The target is gluconokinase from Alphaproteobacteria.

Target sequence: MSMERSVSRFEQSHVVIMGVSGCGKSTVGAALAALSRLEYVDGDDLHPVANVDKMRAGIPLTDADRQPWLEDCGAALGRAHTGLILGCSALKLSYREIIRRTAFPAKPVFVYLHGSREVLSARMGQREGHYMPTSLLDSQLATLEPPTGPEGAITVDIDQPADRIAELIFNGLGWRAESIARQGK

Starting binder sequence: QDFFGADNPEDRRWIRRRIDEIYREAERLARRRARGRASRRERRRLFNAALRRLILKFGRQVGFI

Backbone model:
Amino acid sequence: MSMERSVSRFEQSHVVIMGVSGCGKSTVGAALAALSRLEYVDGDDLHPVANVDKMRAGIPLTDADRQPWLEDCGAALGRAHTGLILGCSALKLSYREIIRRTAFPAKPVFVYLHGSREVLSARMGQREGHYMPTSLLDSQLATLEPPTGPEGAITVDIDQPADRIAELIFNGLGWRAESIARQGK
Amino acid sequence: QDFFGADNPEDRRWIRRRIDEIYREAERLARRRARGRASRRERRRLFNAALRRLILKFGRQVGFI
């Protein structure tokens, strides 16, 4: 046993947690950040003012509007040399490709938080008494292009506690708890 | 081009109502955080910060993002 082993924290240290509204991206992201001691960033905070202005006017974003935002998400990953956990819906393959391209040479692993319509609807319908029409959830689900095997994404079902989901992601990434048990006196 | 979830009039009306409520809530939050001596600039800054946070939360909820 060698306690002096140099620990490369994580070989896959850049992670994007993706999924539709109600899947738990921020909760799972925070739990994973706690386990890994990596920073969590909410990609939605990276929207330029112009995108927020459109949302304030009740105008949905176009893919042209998303382009600079997705590039900023990728740039945040690329600047985080020691790793980063980013929350981003990233519903289409083309969005994920923009993030990958702009994160280079960082190579983010996408973690898809999968939920049935029933589970997602239940999570969203009970928050704060502002019931969202189910048609808005259905539109997100219709837009979603779930990552497939060739993409190398990790898929985790959301119908379980967020701490459990974070543990599954941690293990699925091949991460190991730091074993720097220093007894220095 | 991509119009998430607002392809019928009822959804569009709901979105508009929610945004109006968010503006009012942002005003309430800014007033509570601003003390009576806060400058006009500080009050506007507090309002814009609250509004940005609430609008982004709403955008995530409805899939604008």

All structures and binding changes described here come from computational prediction, and none is measured.

The first step replaces Gly59 with Met in the binder's second helix, where the glycine only grazes target Met55. Computationally, the variant binds less favorably than the baseline, which is still the starting design. The methionine packs against target Met55, and binder Arg60 gains a salt bridge to target Asp45. However, binder Arg52 loses its hydrogen bonds to the target backbone at Asp45 and His47, and binder Leu56 leaves His47. The added bulk probably displaces the helix.

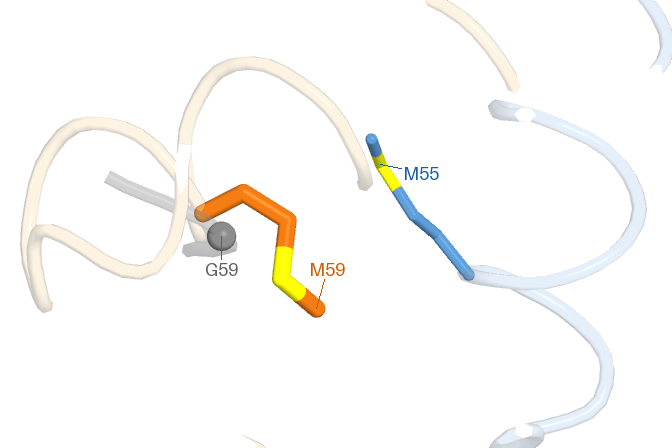
Gly59 to Met beside target Met55, with the old side chain gray, the new one orange and target residues blue. Here and below, any dashes link polar atoms that lie close in one sampled model; the text follows the consensus of the predictions, so the two can differ.

The next step examines Phe3 to Met, in the binder's N-terminal loop, where the ring rests on target Pro60. Predicted binding is essentially unaffected, and Phe3 stays. The methionine's backbone hydrogen-bonds to target Ser139, while binder Ile65 loses its backbone bond to target Arg66. The ring's packing appears dispensable.

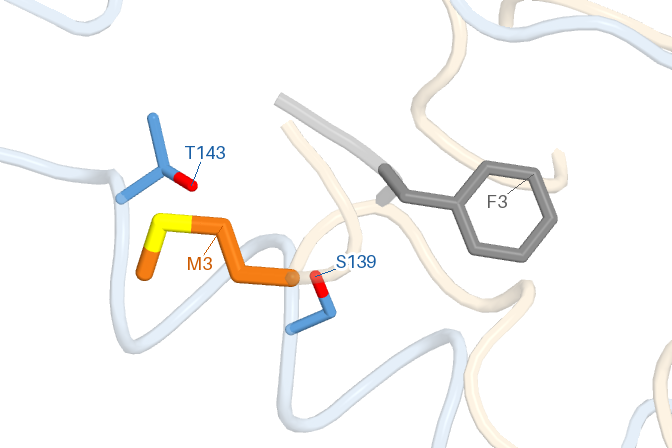
Phe3 to Met near target Ser139 and Thr143, with the old binder laid onto the new pose.

Glu21 to Arg is paired with Arg52 to Leu. Glu21, in the first helix, brushes target His130, and Arg52, in the second, hydrogen-bonds to the target backbone at Asp45 and His47. Predicted affinity is far lower than the baseline's, and the pair is dropped. The model cannot place this binder reliably. Leucine's side chain cannot donate hydrogen bonds, a plausible cause, though the charge reversal at position 21 may also contribute.

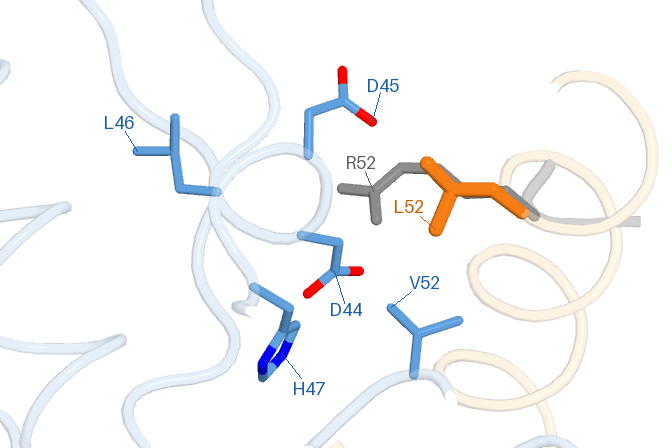
Arg52 to Leu with target Asp44, Asp45, Leu46, His47 and Val52.

Three replacements come together: Arg52 to Lys, Leu56 to Gln and Phe64 to Tyr. Arg52 makes the bonds just described, Leu56 packs on target His47 and Val52, and Phe64, in the C-terminal loop, lies against target Met55, Gly58 and Pro60. The predicted effect on binding is strongly negative, so the baseline stands. Again no dependable arrangement emerges. Lysine offers fewer hydrogen-bond donors than arginine, and the other replacements bring polar groups into packing positions, but their effects cannot be separated.

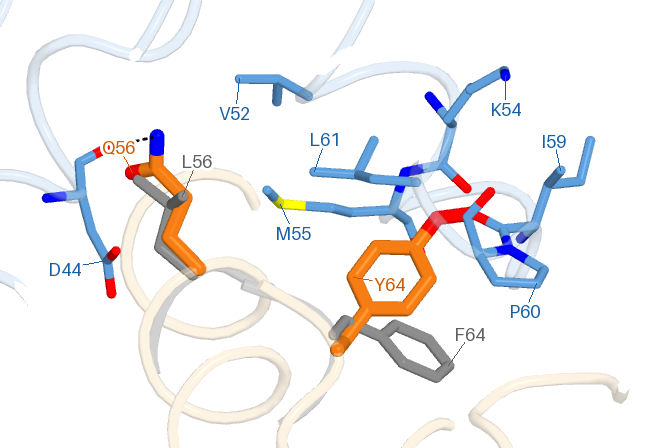
Phe64 to Tyr and Leu56 to Gln among target residues including Val52, Met55, Ile59 and Pro60.

Ala6 to Ser accompanies Arg18 to Leu. The loop alanine lightly touches target Leu136, and Arg18 packs on target His130 from the first helix. Under these replacements, predicted affinity falls sharply, and neither is kept. The binder's placement is too uncertain for new contacts to be read. Leucine may lack the reach to meet His130, although a role for the serine is not excluded.

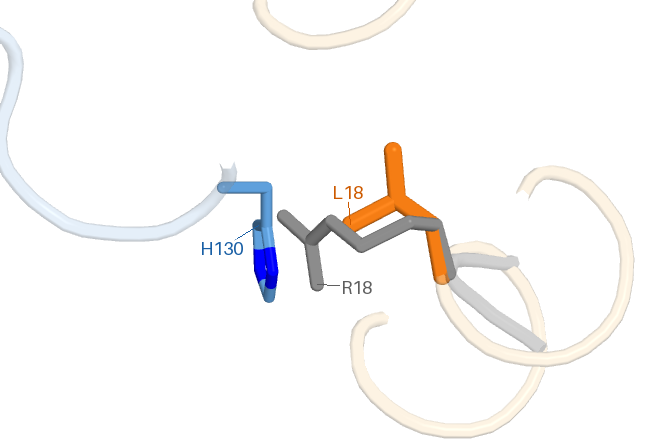
Arg18 to Leu beside target His130.

Trp14 to Ile alters a first-helix residue that hydrogen-bonds to the backbone of target Tyr131 and packs on Tyr131, Met132, Pro133 and Leu136. Modelled affinity is diminished, so tryptophan remains. Isoleucine reaches only target Pro133. Binder Gln61 also loses its backbone bonds to target Ser21 and Gln140, and the backbone of binder Ile65 switches from target Arg66 to Ser89. This patch seems to need the indole's broad face, and perhaps its NH donor.

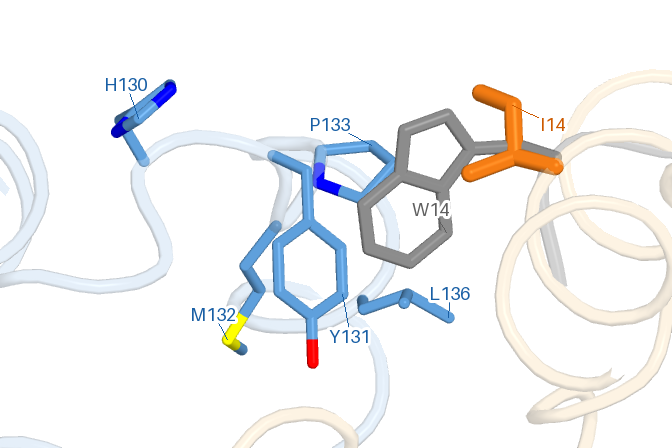
Trp14 to Ile against target His130, Tyr131, Met132, Pro133 and Leu136.

This step combines Gly5 to Ala, Asp7 to Gln and Glu21 to Gln. The backbone of Gly5 hydrogen-bonds to target Ser139, nearby Asp7 has no lasting contact, and Glu21 skims target His130. The variant is computed to bind more favorably and becomes the baseline, carrying all three forward. Ala5 just reaches target Pro60, Gln7 remains free, and Gln21 still skims His130. These contacts do not explain the gain. A stiffer loop or the removal of negative charge might.

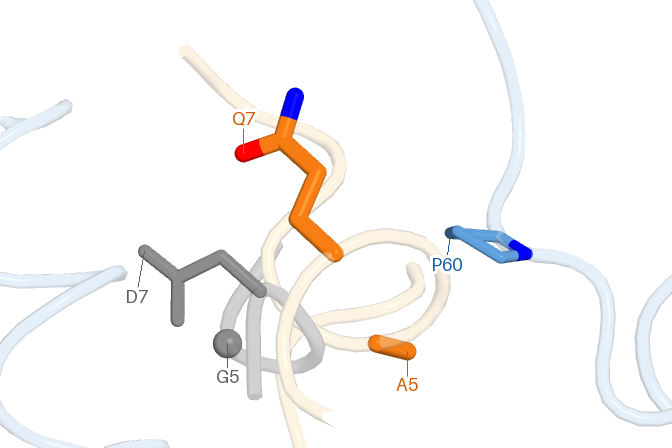
Gly5 to Ala and Asp7 to Gln with target Pro60, the old binder laid onto the new pose.

Here Lys57 to Glu and Phe64 to Trp are examined. Lys57, in the second helix, has marginal contact with target Glu128. Phe64 covers target Met55, Gly58, Ile59 and Pro60, and its backbone bonds to target Arg66. Predicted binding is greatly enhanced, and both enter the baseline. Trp64 keeps the same partners, Glu57 makes no persistent contact, and binder Tyr23 gains a hydrogen bond to target Arg56. Binder Ile15 leaves target Leu136, and binder Ile65 lets go of target Arg66 and Trp69. The larger ring may cover the loop more fully, but neither replacement can be credited alone.

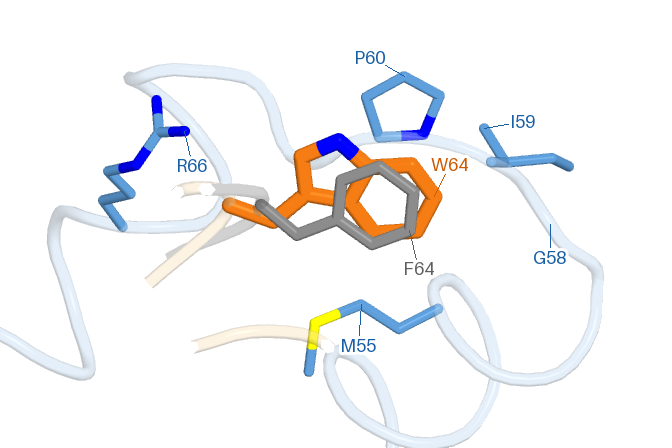
Phe64 to Trp against target Met55, Gly58, Ile59, Pro60 and Arg66.

Tyr23 to Glu changes the first-helix residue that now packs on and hydrogen-bonds to target Arg56. Affinity is predicted to be higher, and Glu23 joins the baseline. It forms a salt bridge with that arginine. A carboxylate complements the positive guanidinium group, which probably outweighs the lost ring packing.

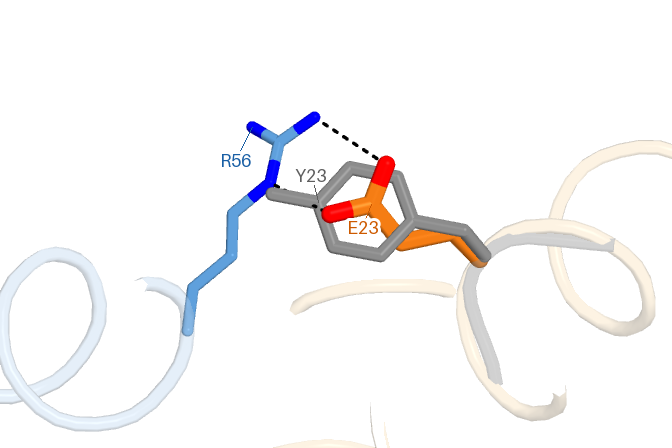
Tyr23 to Glu beside target Arg56.

Trp14 to Phe, Arg18 to Tyr and Gln61 to Asp are made together. Trp14 holds the target patch around Tyr131, and Arg18 leans on target His130. Gln61, in the second helix, bonds to the target's His130 backbone and packs on Met132. The computed effect is negative, and the set is discarded. Phe14 preserves the packing but loses the Tyr131 hydrogen bond. Tyr18 adds a bond to His130, while Asp61 trades its His130 bond for one to target Ser21 and a salt bridge with target Arg127. The lost bonds to the target backbone may matter more than the additions.

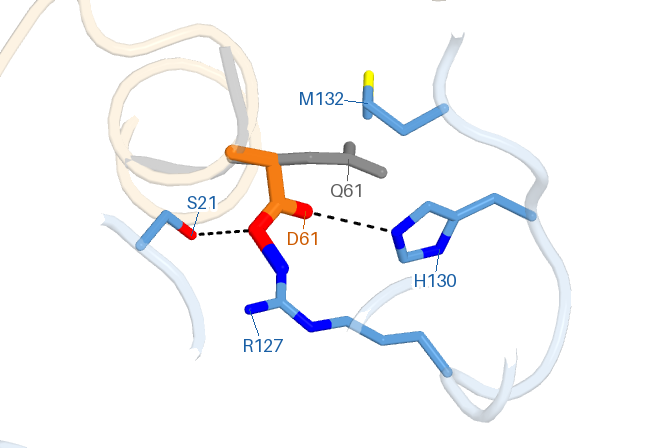
Gln61 to Asp with target Ser21, Arg127, His130 and Met132.

Leu56 to Phe comes with Gly63 to Arg. The leucine sits on target His47 and Val52, and the loop glycine is in faint contact with target Arg66 and Gln140. With this pair, expected affinity moves steeply downward, and the baseline holds. Phe56 spreads onto target Asp44 and Met55, and Arg63 meets target Val20, Leu91 and Gln140. Meanwhile binder Arg60 loses its links to target Ser21 and Asp42 and ends up near the like charge of target Lys25. The larger side chains likely push Arg60 out of position.

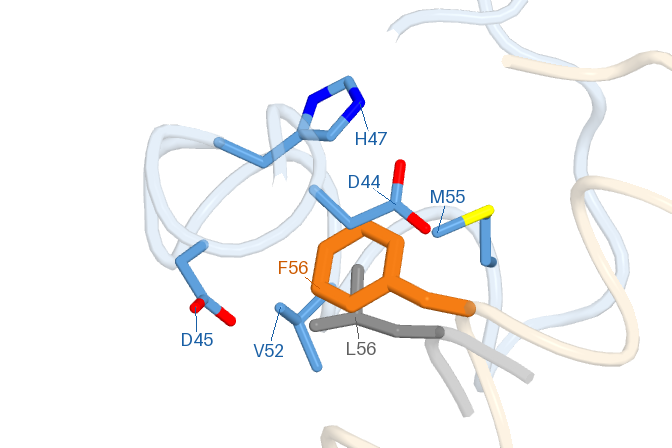
Leu56 to Phe among target Asp44, Asp45, His47, Val52 and Met55.

The following step makes Ile19 to Trp, Trp64 to Leu and Ile65 to Asn. Ile19 packs on target Arg56 from the first helix, Trp64 covers the target from Met55 to Pro60, and the terminal Ile65 packs on target Asp44, His47 and Met55. Predicted affinity is much diminished, and all three are rejected. Trp19 and Leu64 retain their packing partners, with Leu64's backbone now bonding to target Leu61 instead of Arg66. Asn65 loses the isoleucine's packing, binder Arg18 leaves target His130, and binder Arg60 again releases target Ser21 and Asp42. Less nonpolar surface at the C-terminus may loosen the whole arrangement.

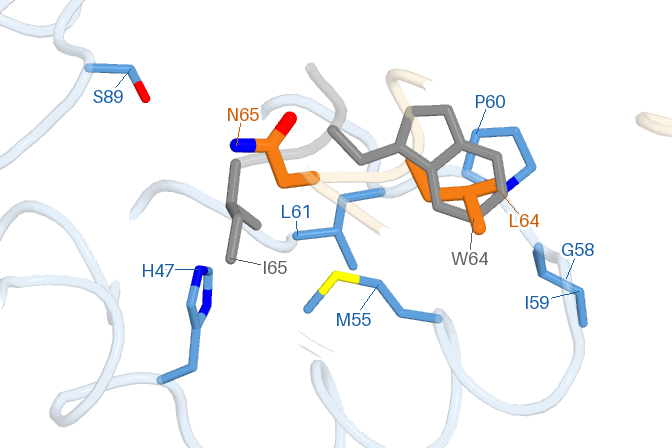
Trp64 to Leu and Ile65 to Asn with target residues including His47, Met55, Pro60, Leu61 and Ser89.

Ile19 to Gln, on its own, changes the same contact with target Arg56. In the model, this binder compares unfavorably with the baseline, so Ile19 stays. Glutamine hydrogen-bonds to the target backbone at Arg56 and Ala57 and packs on Gly58, but binder Arg52 and Leu56 both slip off target Val52. Isoleucine's compact nonpolar packing may seat the helices better than these polar bonds do.

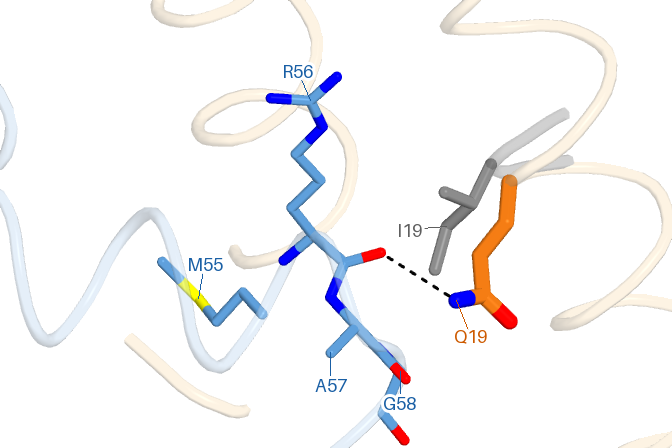
Ile19 to Gln with target Met55, Arg56, Ala57 and Gly58.

Next come Phe3 to Glu, Phe4 to Tyr and Ile65 to Thr. Both phenylalanines only graze the target, around Arg66 and Ser139, while Ile65 packs on target Asp44, His47 and Met55. Computed binding is about unchanged, and the baseline is kept. Glu3 finds no stable partner, and Tyr4 packs on target Pro60. Thr65 still packs on His47 and Met55 and hydrogen-bonds to Asp44. Being branched like isoleucine, threonine may preserve the fit that asparagine lost.

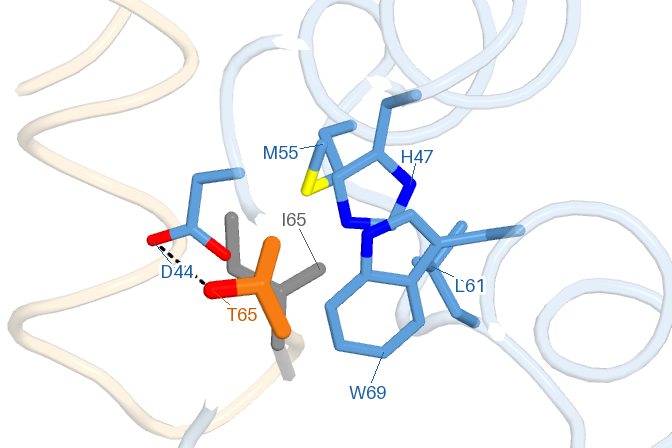
Ile65 to Thr with target Asp44, His47, Met55, Leu61 and Trp69.

Gly63 to Asp adds a side chain where the binder's loop passes lightly by target Arg66 and Gln140. Predicted affinity is lower, and glycine is retained. Aspartate packs on Gln140 without forming a salt bridge, and binder Gln61 comes away from target Met132. As the earlier arginine variant also suggests, this loop may need glycine's small size or backbone freedom.

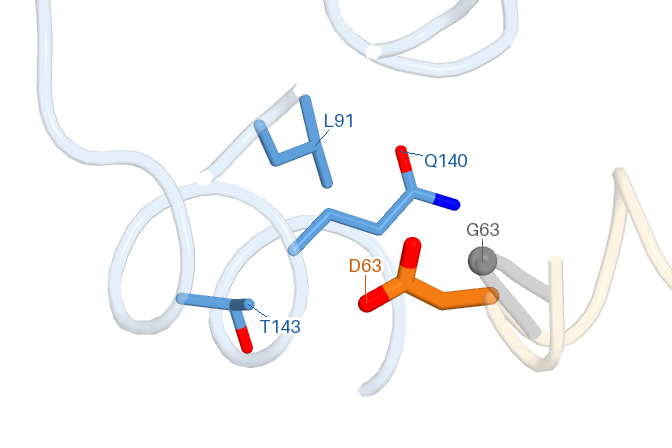
Gly63 to Asp near target Leu91, Gln140 and Thr143.

Asp11 to His, Ile19 to Ser and Glu23 to Asp all fall in the first helix. Asp11 hydrogen-bonds to target Ser135 and packs on Leu136, while Ile19 and Glu23 engage target Arg56. Their modelled effect is negative, and none is carried forward. His11 keeps those contacts and adds packing on target Pro133 and Ser135, and Asp23 keeps the salt bridge. Ser19 swaps packing for a bond to the Arg56 backbone, and binder Arg52 and Leu56 again leave target Val52. The resemblance to Gln19 points toward position 19, without proving it responsible.

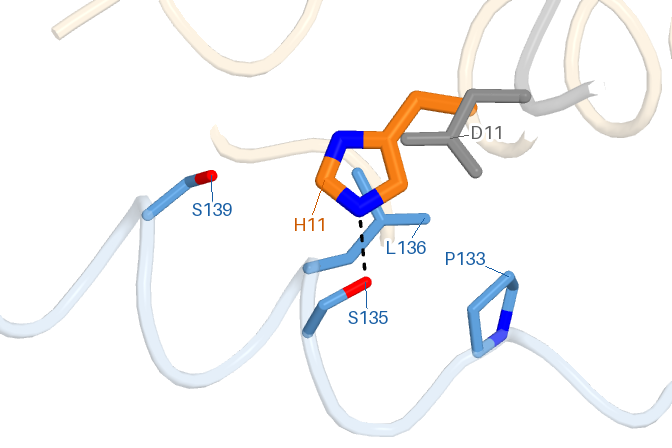
Asp11 to His with target Pro133, Ser135, Leu136 and Ser139.

Phe47 to Ser is combined with Leu56 to Phe in the second helix. Phe47 scarcely reaches target Arg56, and Leu56 packs on target His47 and Val52. Under this pair, computed affinity drops a long way, leaving the baseline in place. Ser47 makes no regular contact. Phe56 extends onto target Asp44, Asp45 and Met55, and binder Arg52 loses its bond to the Asp45 backbone. Both Phe56 variants disturb a nearby binder arginine, which suggests crowding, although losing Phe47 could also weaken the binder's own fold.

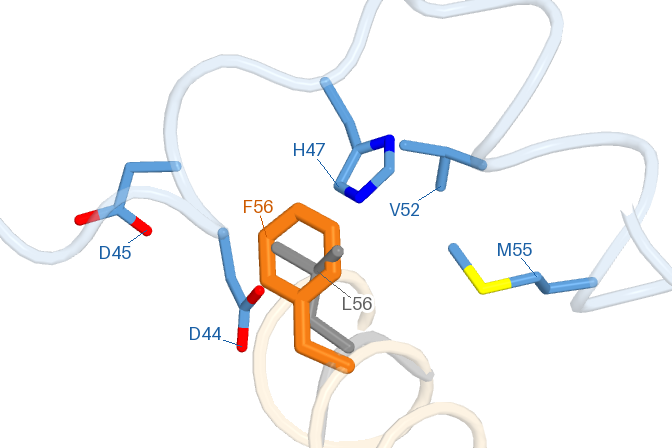
Leu56 to Phe with target Asp44, Asp45, His47, Val52 and Met55.

Phe4 to Gln alters a loop residue with only glancing contacts to target Pro60, Arg66, Ser139 and Gln140. Predicted affinity is retained at about the baseline's level, and the replacement is not adopted. Glutamine settles on no target residue, so the ring apparently contributes little.

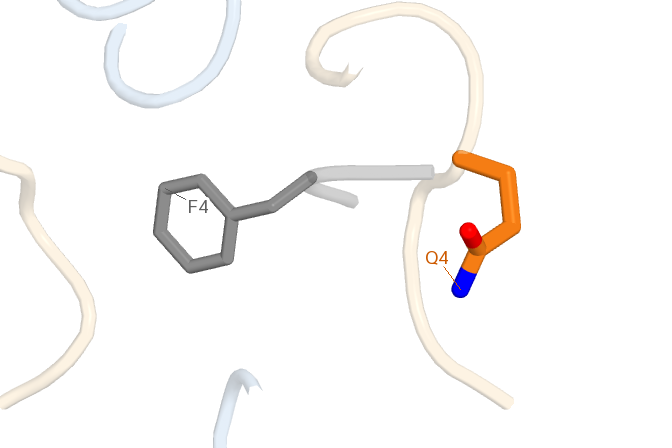
Phe4 to Gln, with the old binder laid onto the new pose and no target residue close enough to be drawn.

The best design overall carries Gly5 to Ala, Asp7 to Gln, Glu21 to Gln, Tyr23 to Glu, Lys57 to Glu and Phe64 to Trp. It is predicted to bind far better than the starting design, with a confidently modelled interface.

Final binder sequence: QDFFAAQNPEDRRWIRRRIDQIEREAERLARRRARGRASRRERRRLFNAALRRLILEFGRQVGWI

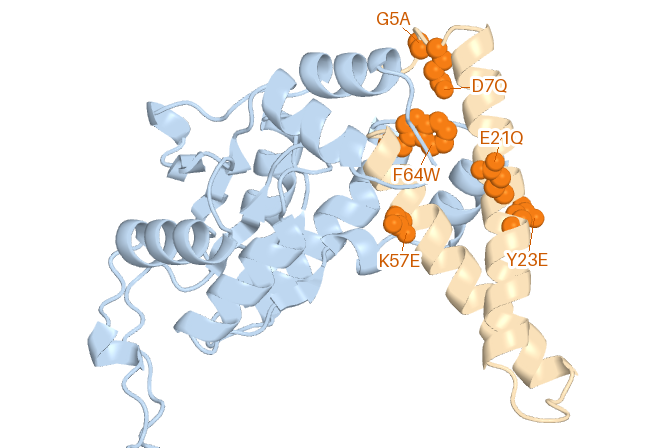
The whole final complex, with the target pale blue, the binder pale orange and side chains that differ from the start as orange spheres.

For this target, the predictions favor large aromatic side chains at binder positions 14 and 64: one tryptophan on the target's Tyr131 to Leu136 patch, and another across Met55 and Gly58 to Pro60. Target Arg56 is best met by an acidic residue at 23 and nonpolar packing from Ile19. The favored design also keeps Arg52 bonded to the target backbone at Asp45 and His47, Arg60 paired with target Asp42 and Asp44, Leu56 on target His47 and Val52, and Arg18 and Gln61 beside target His130. Position 65 appears to suit a branched side chain, and positions 3 and 4 tolerate change. The evidence for 18, 52, 56, 61, 64 and 65 comes from combined replacements, and Arg60 itself is never varied.

The predictions disfavor a smaller residue at 14, a polar one at 19, and added bulk at Gly59, Gly63 and probably Leu56. New contacts seem to be a poor trade when they dislodge binder Arg52 or Arg60.